Mutating a nanobody against an archaeal nucleotidyltransferase domain protein

The surface covered by the binder was made of two neighbouring stretches of the target, a nucleotidyltransferase domain-containing protein from an Archaeoglobi archaeon. One was the end of a helix and the loop leaving it, where backbone groups were available for hydrogen bonds. The other was a run of short helix and loop that mixed acidic and hydrophobic side chains with an arginine. The binder was a 115-residue nanobody (VHH), numbered here sequentially rather than by an antibody scheme. Every structure and binding outcome below was predicted by computation, and none was measured.

Target sequence: MQENLSEVKKKAEVLKKELEAKGFRIASVYLYGSHARGNWLKTSDIDLIIISDDFEGLKFLRRLDVVNEIIWRKNLGNLEVLPLTASEVEKEESAVIRDAKKYWKRIL

Starting nanobody: QVQLQESGGGLVQAGGSLRLSCAASGSVSSRYSITWYRQAPGKQREWVATMGFRGYLNYASSVEGRFTLSRDNAKNTVYLQMNSLKPEDTAVYYCNLFTRDGDYWGQGTQVTVSS

Structure prediction before any mutation:
């Protein structure tokens, strides 16, 4: 049995607090992909978008390094995270973002 | 290159106060966060407090209400005012500067709180 929504929220809360400890104010966290569409038995990976304007000016790979270090250190396992600014989400210049927004679900 | 120097540690009796300083030298970008961590002997390093990229303040629950962050921009220094100190606050305190270009650590300053 895959993780349920409650367990995902707990992992997301840990990640949010760790990012806040590094100085990132988190505006929102969204679940997307197969789990947002209710397909909890299909995959072990959980797809999240984390929105913070404090990512502004930070290259995407450096944002991933920060997030993935936390996932590893806090034993958060199966999270796949897109760390984006609000503007990047609104622009929808990526097919991934456009597809995510069709079914995404705010969880924080 | 950025260098950080912590100072202000020492020996203090329970209930007392200390002010730690984290002074940055070198070329620092315009946006950064400063975080204090501490590590007691035999324990994992723990987060204490952060001054975020836009100046917002966040504290660990164990220190909230007792510790206060502030900044003196003329001196490029961030302070951690520690009041109502407890023996459990005994640790080496480290500051971390997180910038667009790099992640910098000081050498640490020892705080010892006697009962």
């Amino acid at each position: 049995m895959q993780e349920n929504l409650s367990e995902v929220k707990k992992k997301a809360e840990v990640l949010k607090k760790e990012l806040e400890a590094k100085g990132f104010r988190i505006a929102s966290v969204y679940l997307y992909g197969s789990h947002a569409r209710g397909n909890w038995l299909k995959t072990s990976d959980i797809d999240l978008i984390i929105i913070s304007d404090d990512f502004e000016g930070l290259k995407f790979l450096r944002r991933l390094d920060v997030v993935n270090e936390i996932i590893w250190r806090k034993n958060l396992g199966n999270l796949e995270v897109l760390p984006l600014t609000a503007s990047e989400v609104e622009k929808e210049e990526s097919a991934v973002i456009r597809d995510a927004k069709k079914y995404w679900k705010r969880i924080l | 290159q950025v260098q950080l120097q912590e100072s202000g540690g020492g020996l203090v009796q329970a209930g007392g106060s200390l002010r730690l300083s984290c002074a940055a030298s070198g070329s620092v970008s315009s946006r950064y966060s400063i975080t204090w961590y501490r590590q007691a002997p035999g324990k994992q390093r723990e987060w204490v407090a952060t001054m975020g990229f836009r100046g917002y303040l966040n504290y660990a629950s164990s220190v909230e209400g007792r510790f206060t962050l502030s900044r003196d921009n003329a001196k490029n220094t961030v302070y951690l005012q520690m009041n109502s100190l407890k023996p459990e606050d005994t640790a080496v305190y480290y500051c971390n500067l997180f910038t667009r270009d790099g992640d910098y650590w000081g050498q640490g300053t020892q705080v010892t709180v006697s009962s």

In the starting model, binder S33, T35 and T50 hydrogen-bonded to the backbone of target A21 and K22. From CDR2, F53 lay against target G23, F24 and D54, while R54 formed a salt bridge with target D54. From CDR3, F98 rested on target F24, L58, R62 and V66, and the backbone of the residues following it hydrogen-bonded to R62. Each mutant was made from the best design so far, called the reference, and compared with it.

R100->S, in CDR3, was predicted to be helpful. The arginine had leaned on target G57 and used its backbone to hydrogen-bond to target R62. Serine gave up the G57 contact but kept the hydrogen bond, and binder R31 gained one to the backbone of target E56. Removing a long, positive side chain near R62 may have eased crowding or repulsion. This mutant became the reference.

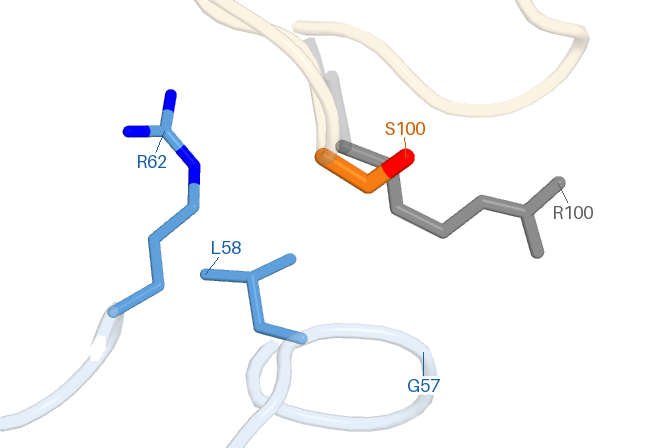
R100->S beside target G57, L58 and R62, with the old side chain in gray, the new one in orange and target residues in blue. These views use one predicted model apiece and draw its polar contacts as dashes; the text follows the consensus of the predictions, so the two can differ.

T50->H, in CDR2, gave a large predicted loss. The threonine had sat against target A21 and hydrogen-bonded to its backbone, whereas the histidine mutant could not be placed reliably on the target. A small hydroxyl-bearing residue probably fitted this close approach to the helix end in a way the imidazole ring could not.

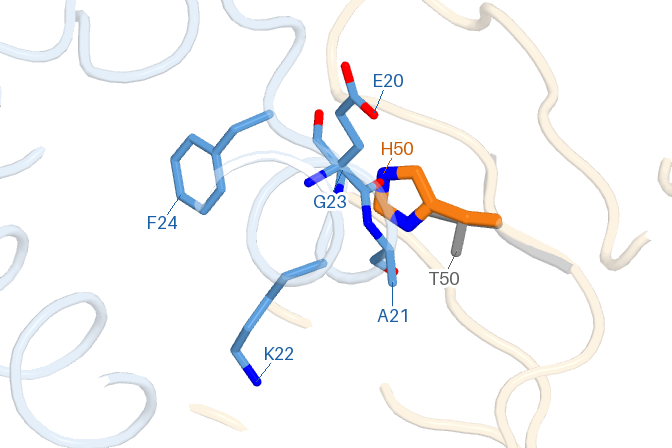
T50->H, laid onto the reference pose, near target E20, A21, K22, G23 and F24.

D103->W was predicted to be very damaging. This CDR3 aspartate had only grazed target K22 and R62, yet with tryptophan no dependable binding arrangement emerged. Such light contact did not explain so large an effect, although the mutation did replace a negative charge near those basic residues with a bulky ring.

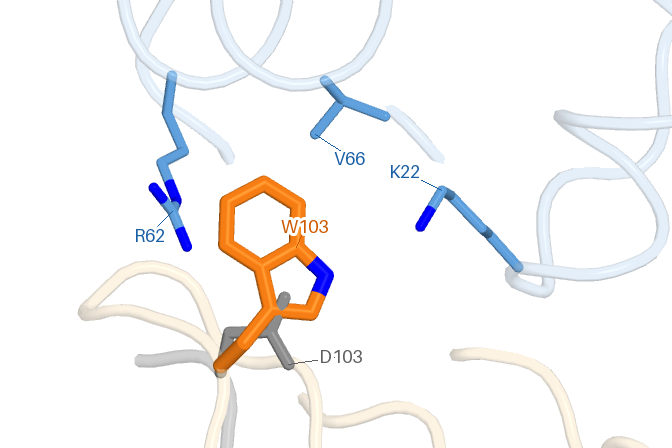
D103->W with target K22, R62 and V66.

With S33->L, in CDR1, the modelled interaction got much weaker. The serine had hydrogen-bonded to the backbone of target K22, and the leucine mutant had no well-defined position on the target. Leucine is larger and has no hydroxyl, so it likely removed a polar anchor and may also have crowded the site.

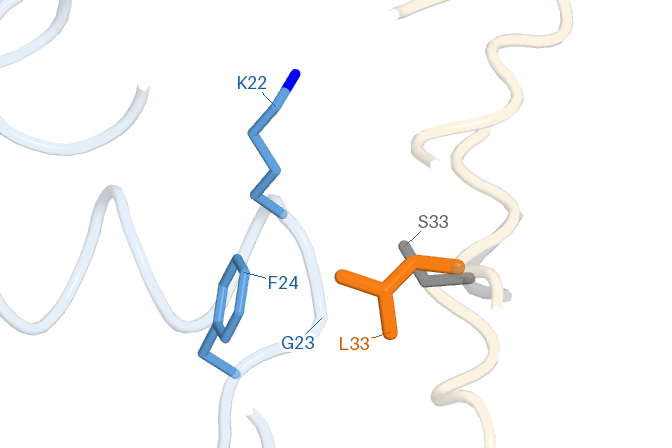
S33->L, overlaid on the reference pose, next to target K22, G23 and F24.

R31->K, also in CDR1, was predicted to be neutral. Lysine kept the hydrogen bond that arginine had made to the backbone of target E56, as suits an exchange of one long, basic side chain for another. A hydrogen bond from binder Y56 to target R25 disappeared at no evident cost. R31 was retained.

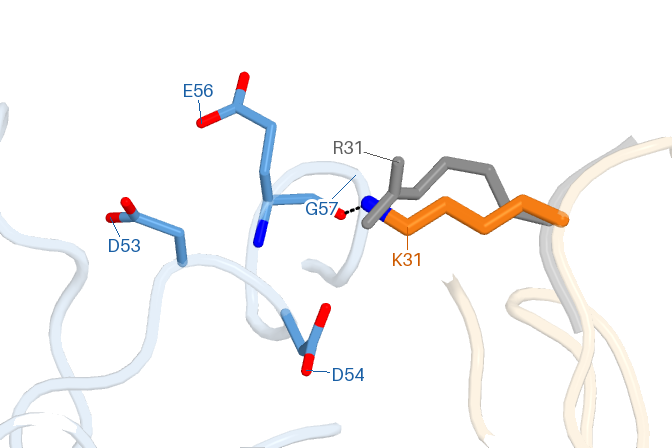
R31->K with target D53, D54, E56 and G57.

T50->D + R54->G + F98->Y was predicted to be strongly deleterious, and the model no longer settled on a convincing complex. In the reference, T50 had bonded to the backbone of target A21, R54 had engaged target D53 and D54, and F98 had touched target K22, F24, L58, R62 and V66. The mutations put a charge beside the helix end, removed a salt bridge and added a hydroxyl to a largely nonpolar contact. This mutant could not show how the loss was shared among them.

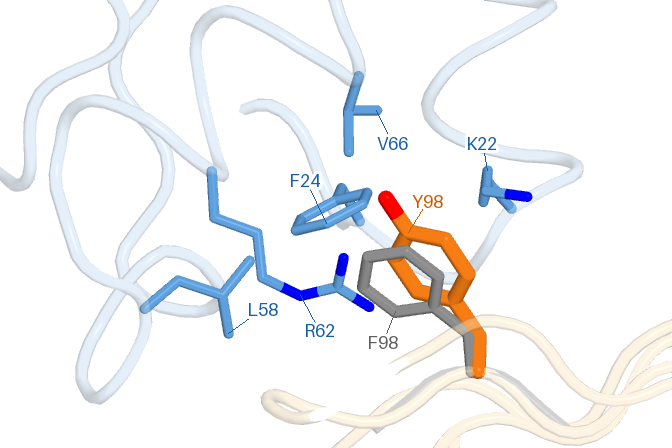
F98->Y, laid onto the reference pose, among target K22, F24, L58, R62 and V66.

G102->E, in CDR3, left the modelled interaction about the same. Like glycine, glutamate hydrogen-bonded to target R62 through its backbone, a contact that needs no particular side chain. Binder D103 gained a salt bridge to R62, while R54 lost its packing against target D54 and Y56 its hydrogen bond to target R25. These shifts may have offset one another, and the mutation was not kept.

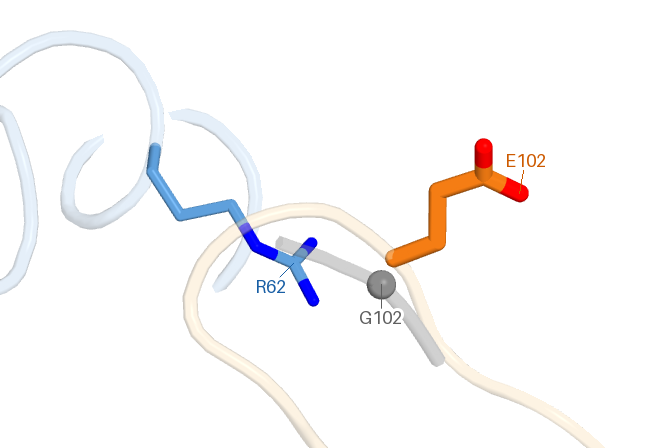
G102->E beside target R62.

R31->N was predicted to be tolerated, with no clear change either way. The shorter asparagine only brushed target E56, where arginine had hydrogen-bonded to the backbone. Binder R54 and Y56 loosened just as they had with G102->E. Together with the lysine mutant, this suggested that neither the positive charge at position 31 nor the bond to E56 was essential. The reference was unchanged.

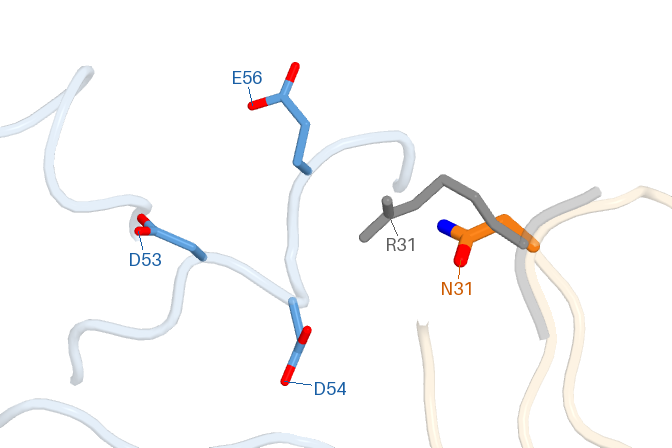
R31->N with target D53, D54 and E56.

D103->N brought a large predicted loss. Aspartate had been at the fringe of target K22 and R62, and asparagine remained only in faint contact with R62. The hydrogen bond from binder Y56 to target R25 also went, but neutral mutants had lost it too, so the contacts explained little. Because asparagine is nearly the size of aspartate, the simplest inference from both mutants at this position was that the negative charge mattered.

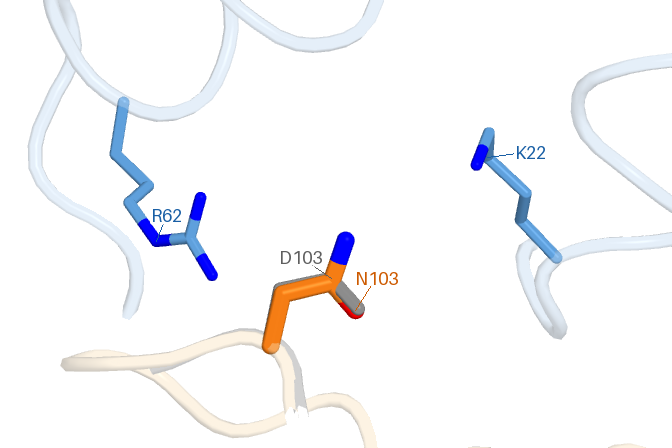
D103->N near target K22 and R62.

R31->Y + R54->S + G102->D was predicted to be advantageous. Y31 exchanged the bond to target E56 for one to the backbone of target D54, and lay across target G57 and L58, a surface suited to a flat ring. S54 gave up the arginine's contacts with target D53 and D54, salt bridge included, and hydrogen-bonded to target R25 instead. D102 kept the backbone bond to target R62, and binder D103 formed a salt bridge with that arginine. Binder T50 lost its packing against target A21, and Y56 its hydrogen bond to R25. A less positive binder may have suited a site containing R25 and R62, but no single mutation could be credited. All three were carried forward in the new reference.

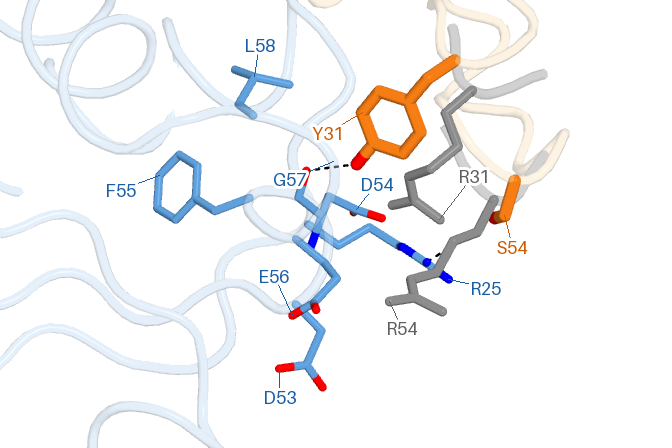
R31->Y and R54->S with target R25 and the stretch from D53 to L58.

T99->V, in CDR3, was predicted to be harmful. The backbone hydrogen bond to target R62 was present before and after, so the contacts did not account for the result. Valine has threonine's shape without its hydroxyl, which may have helped to hold the loop in form. The threonine stayed.

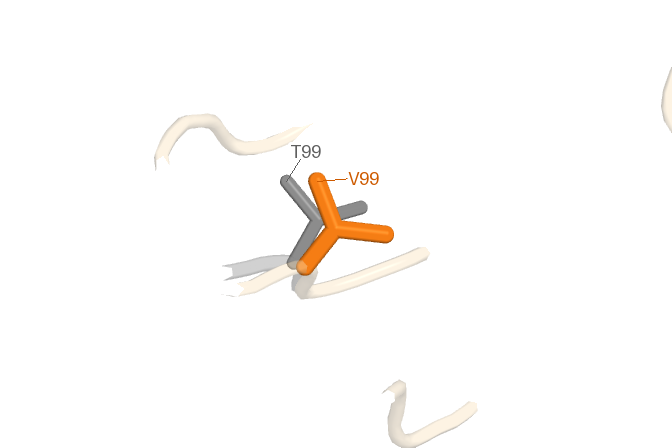
T99->V, with no target residue close enough to be drawn.

For F98->A the modelled interaction became far weaker. The phenylalanine had spanned target F24, L58, R62 and V66, touching both stretches of the site, and the alanine mutant found no trustworthy placement. A methyl group presumably left most of this hydrophobic patch uncovered.

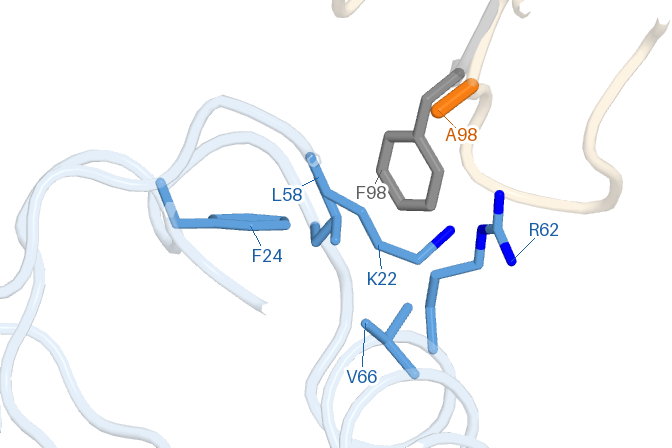
F98->A, overlaid on the reference pose, with target K22, F24, L58, R62 and V66.

F53->G was predicted to be deleterious. The ring had covered target G23, F24 and D54, while glycine made no lasting contact. CDR1 shifted as well: binder Y31 lost its hold on target D54, G57 and L58, and Y32 took up hydrogen bonds to the backbone of target E56, G57 and L58. These new bonds apparently did not make up for the lost aromatic packing, and the mutant was set aside.

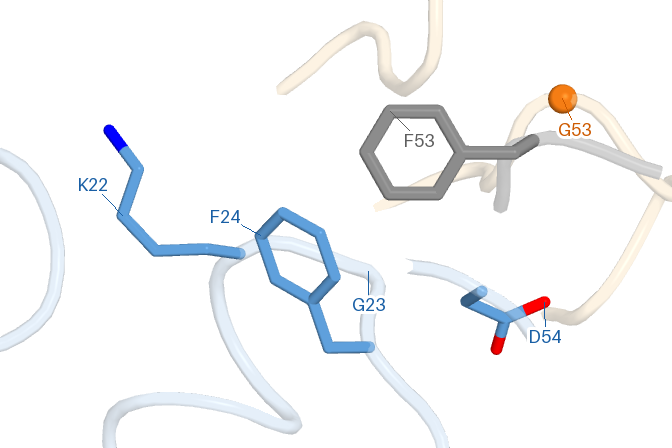
F53->G with target K22, G23, F24 and D54.

T50->D on its own was predicted to be severely damaging. The threonine had hydrogen-bonded to the backbone of target A21, and with aspartate the position of the nanobody became uncertain. A carboxylate cannot ordinarily donate a hydrogen bond and would be poorly placed against the carbonyls that end a helix. With histidine also failing, the position seemed to need a small, neutral donor. This mutation might have been enough to explain the earlier loss with T50->D + R54->G + F98->Y, though the reference had since changed.

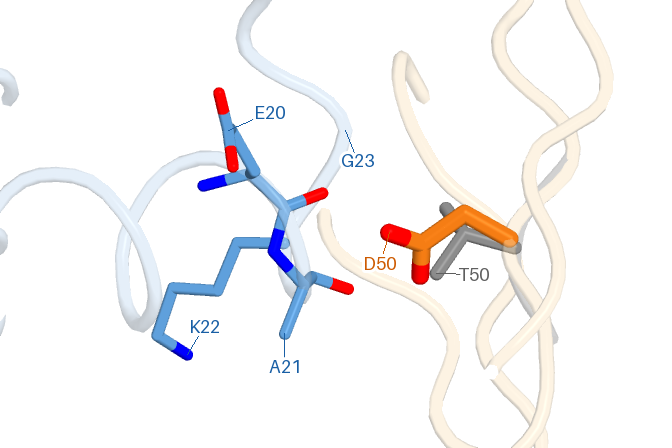
T50->D, laid onto the reference pose, near target E20, A21, K22 and G23.

Y56->N, in CDR2, gave a predicted gain. Asparagine lay against target R25 as tyrosine had, and the differences appeared elsewhere. Binder W47 gained a hydrogen bond to the backbone of target A21, N58 gained one to the backbone of target E20, and T50 regained its packing against A21. Binder T35 lost its bond to A21, and F98 its contact with target F24. The smaller side chain may have let this face of the nanobody settle more closely around the helix end. The mutant became the reference.

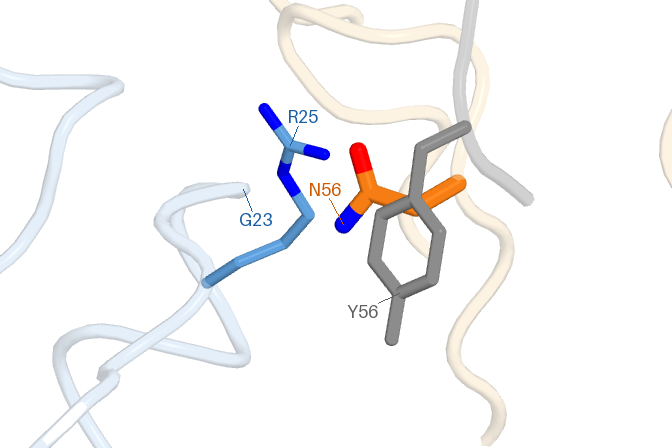
Y56->N beside target G23 and R25.

S33->G + F53->V + N56->V was predicted to be very harmful. G33 no longer bonded to the backbone of target K22. V53 still reached target D54 but not G23 or F24, and V56 stayed against target R25. Binder W47 lost its hydrogen bond to target A21 and T50 its packing there, although F98 touched F24 again. The result agreed with the earlier losses at positions 33 and 53, but the share of each mutation could not be separated. None was kept.

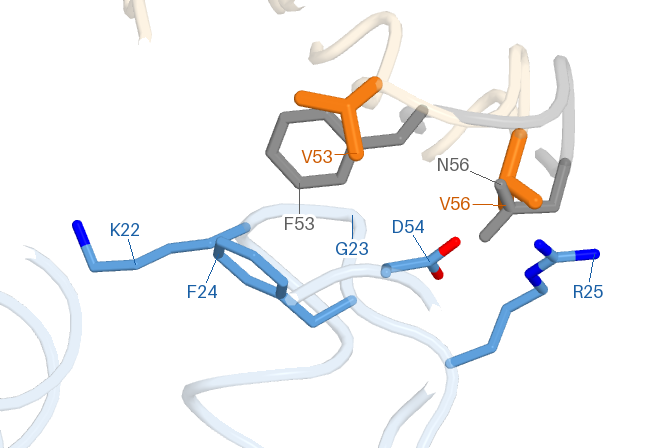
F53->V and N56->V with target K22, G23, F24, R25 and D54.

The best design overall was the reference produced by Y56->N, which differed from the start by R31->Y + R54->S + Y56->N + R100->S + G102->D. It was predicted to bind far better than the starting nanobody, and its interface was modelled with confidence.

Final nanobody: QVQLQESGGGLVQAGGSLRLSCAASGSVSSYYSITWYRQAPGKQREWVATMGFSGNLNYASSVEGRFTLSRDNAKNTVYLQMNSLKPEDTAVYYCNLFTSDDDYWGQGTQVTVSS

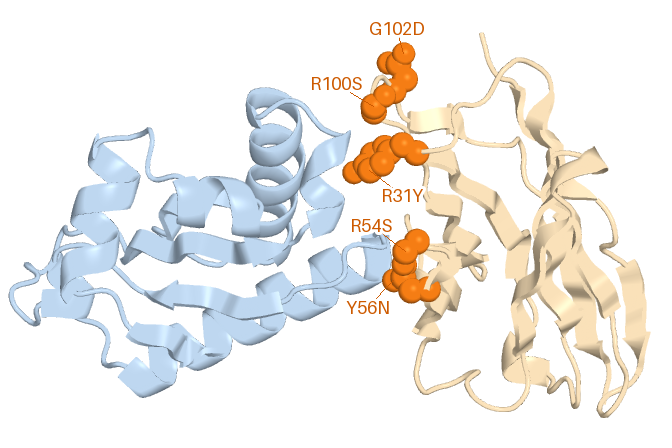
The whole final complex, with the target in pale blue, the binder in pale orange and the side chains that differ from the start as orange spheres.

Against this target, the predictions favored small, neutral hydrogen-bond donors facing the helix end: binder S33 and T50 for the backbone of target K22 and A21, supported by W47 and N58. They favored aromatic rings on the nonpolar surfaces, with binder F98 over target L58, R62 and V66, and F53 over target G23, F24 and D54. Around target R62 they favored CDR3 backbone hydrogen bonds, threonine at binder position 99, serine over arginine at 100 and, above all, aspartate at 103. Near target R25, the compact polar N56 was preferred to tyrosine. Binder Y31, S54 and D102 were favored only as a set, and positions 31 and 102 tolerated other residues. The changes predicted to be worth avoiding were bulk or charge in place of the hydroxyls at 33 and 50, trimming the rings at 53 and 98, and removing the hydroxyl at 99 or the negative charge at 103.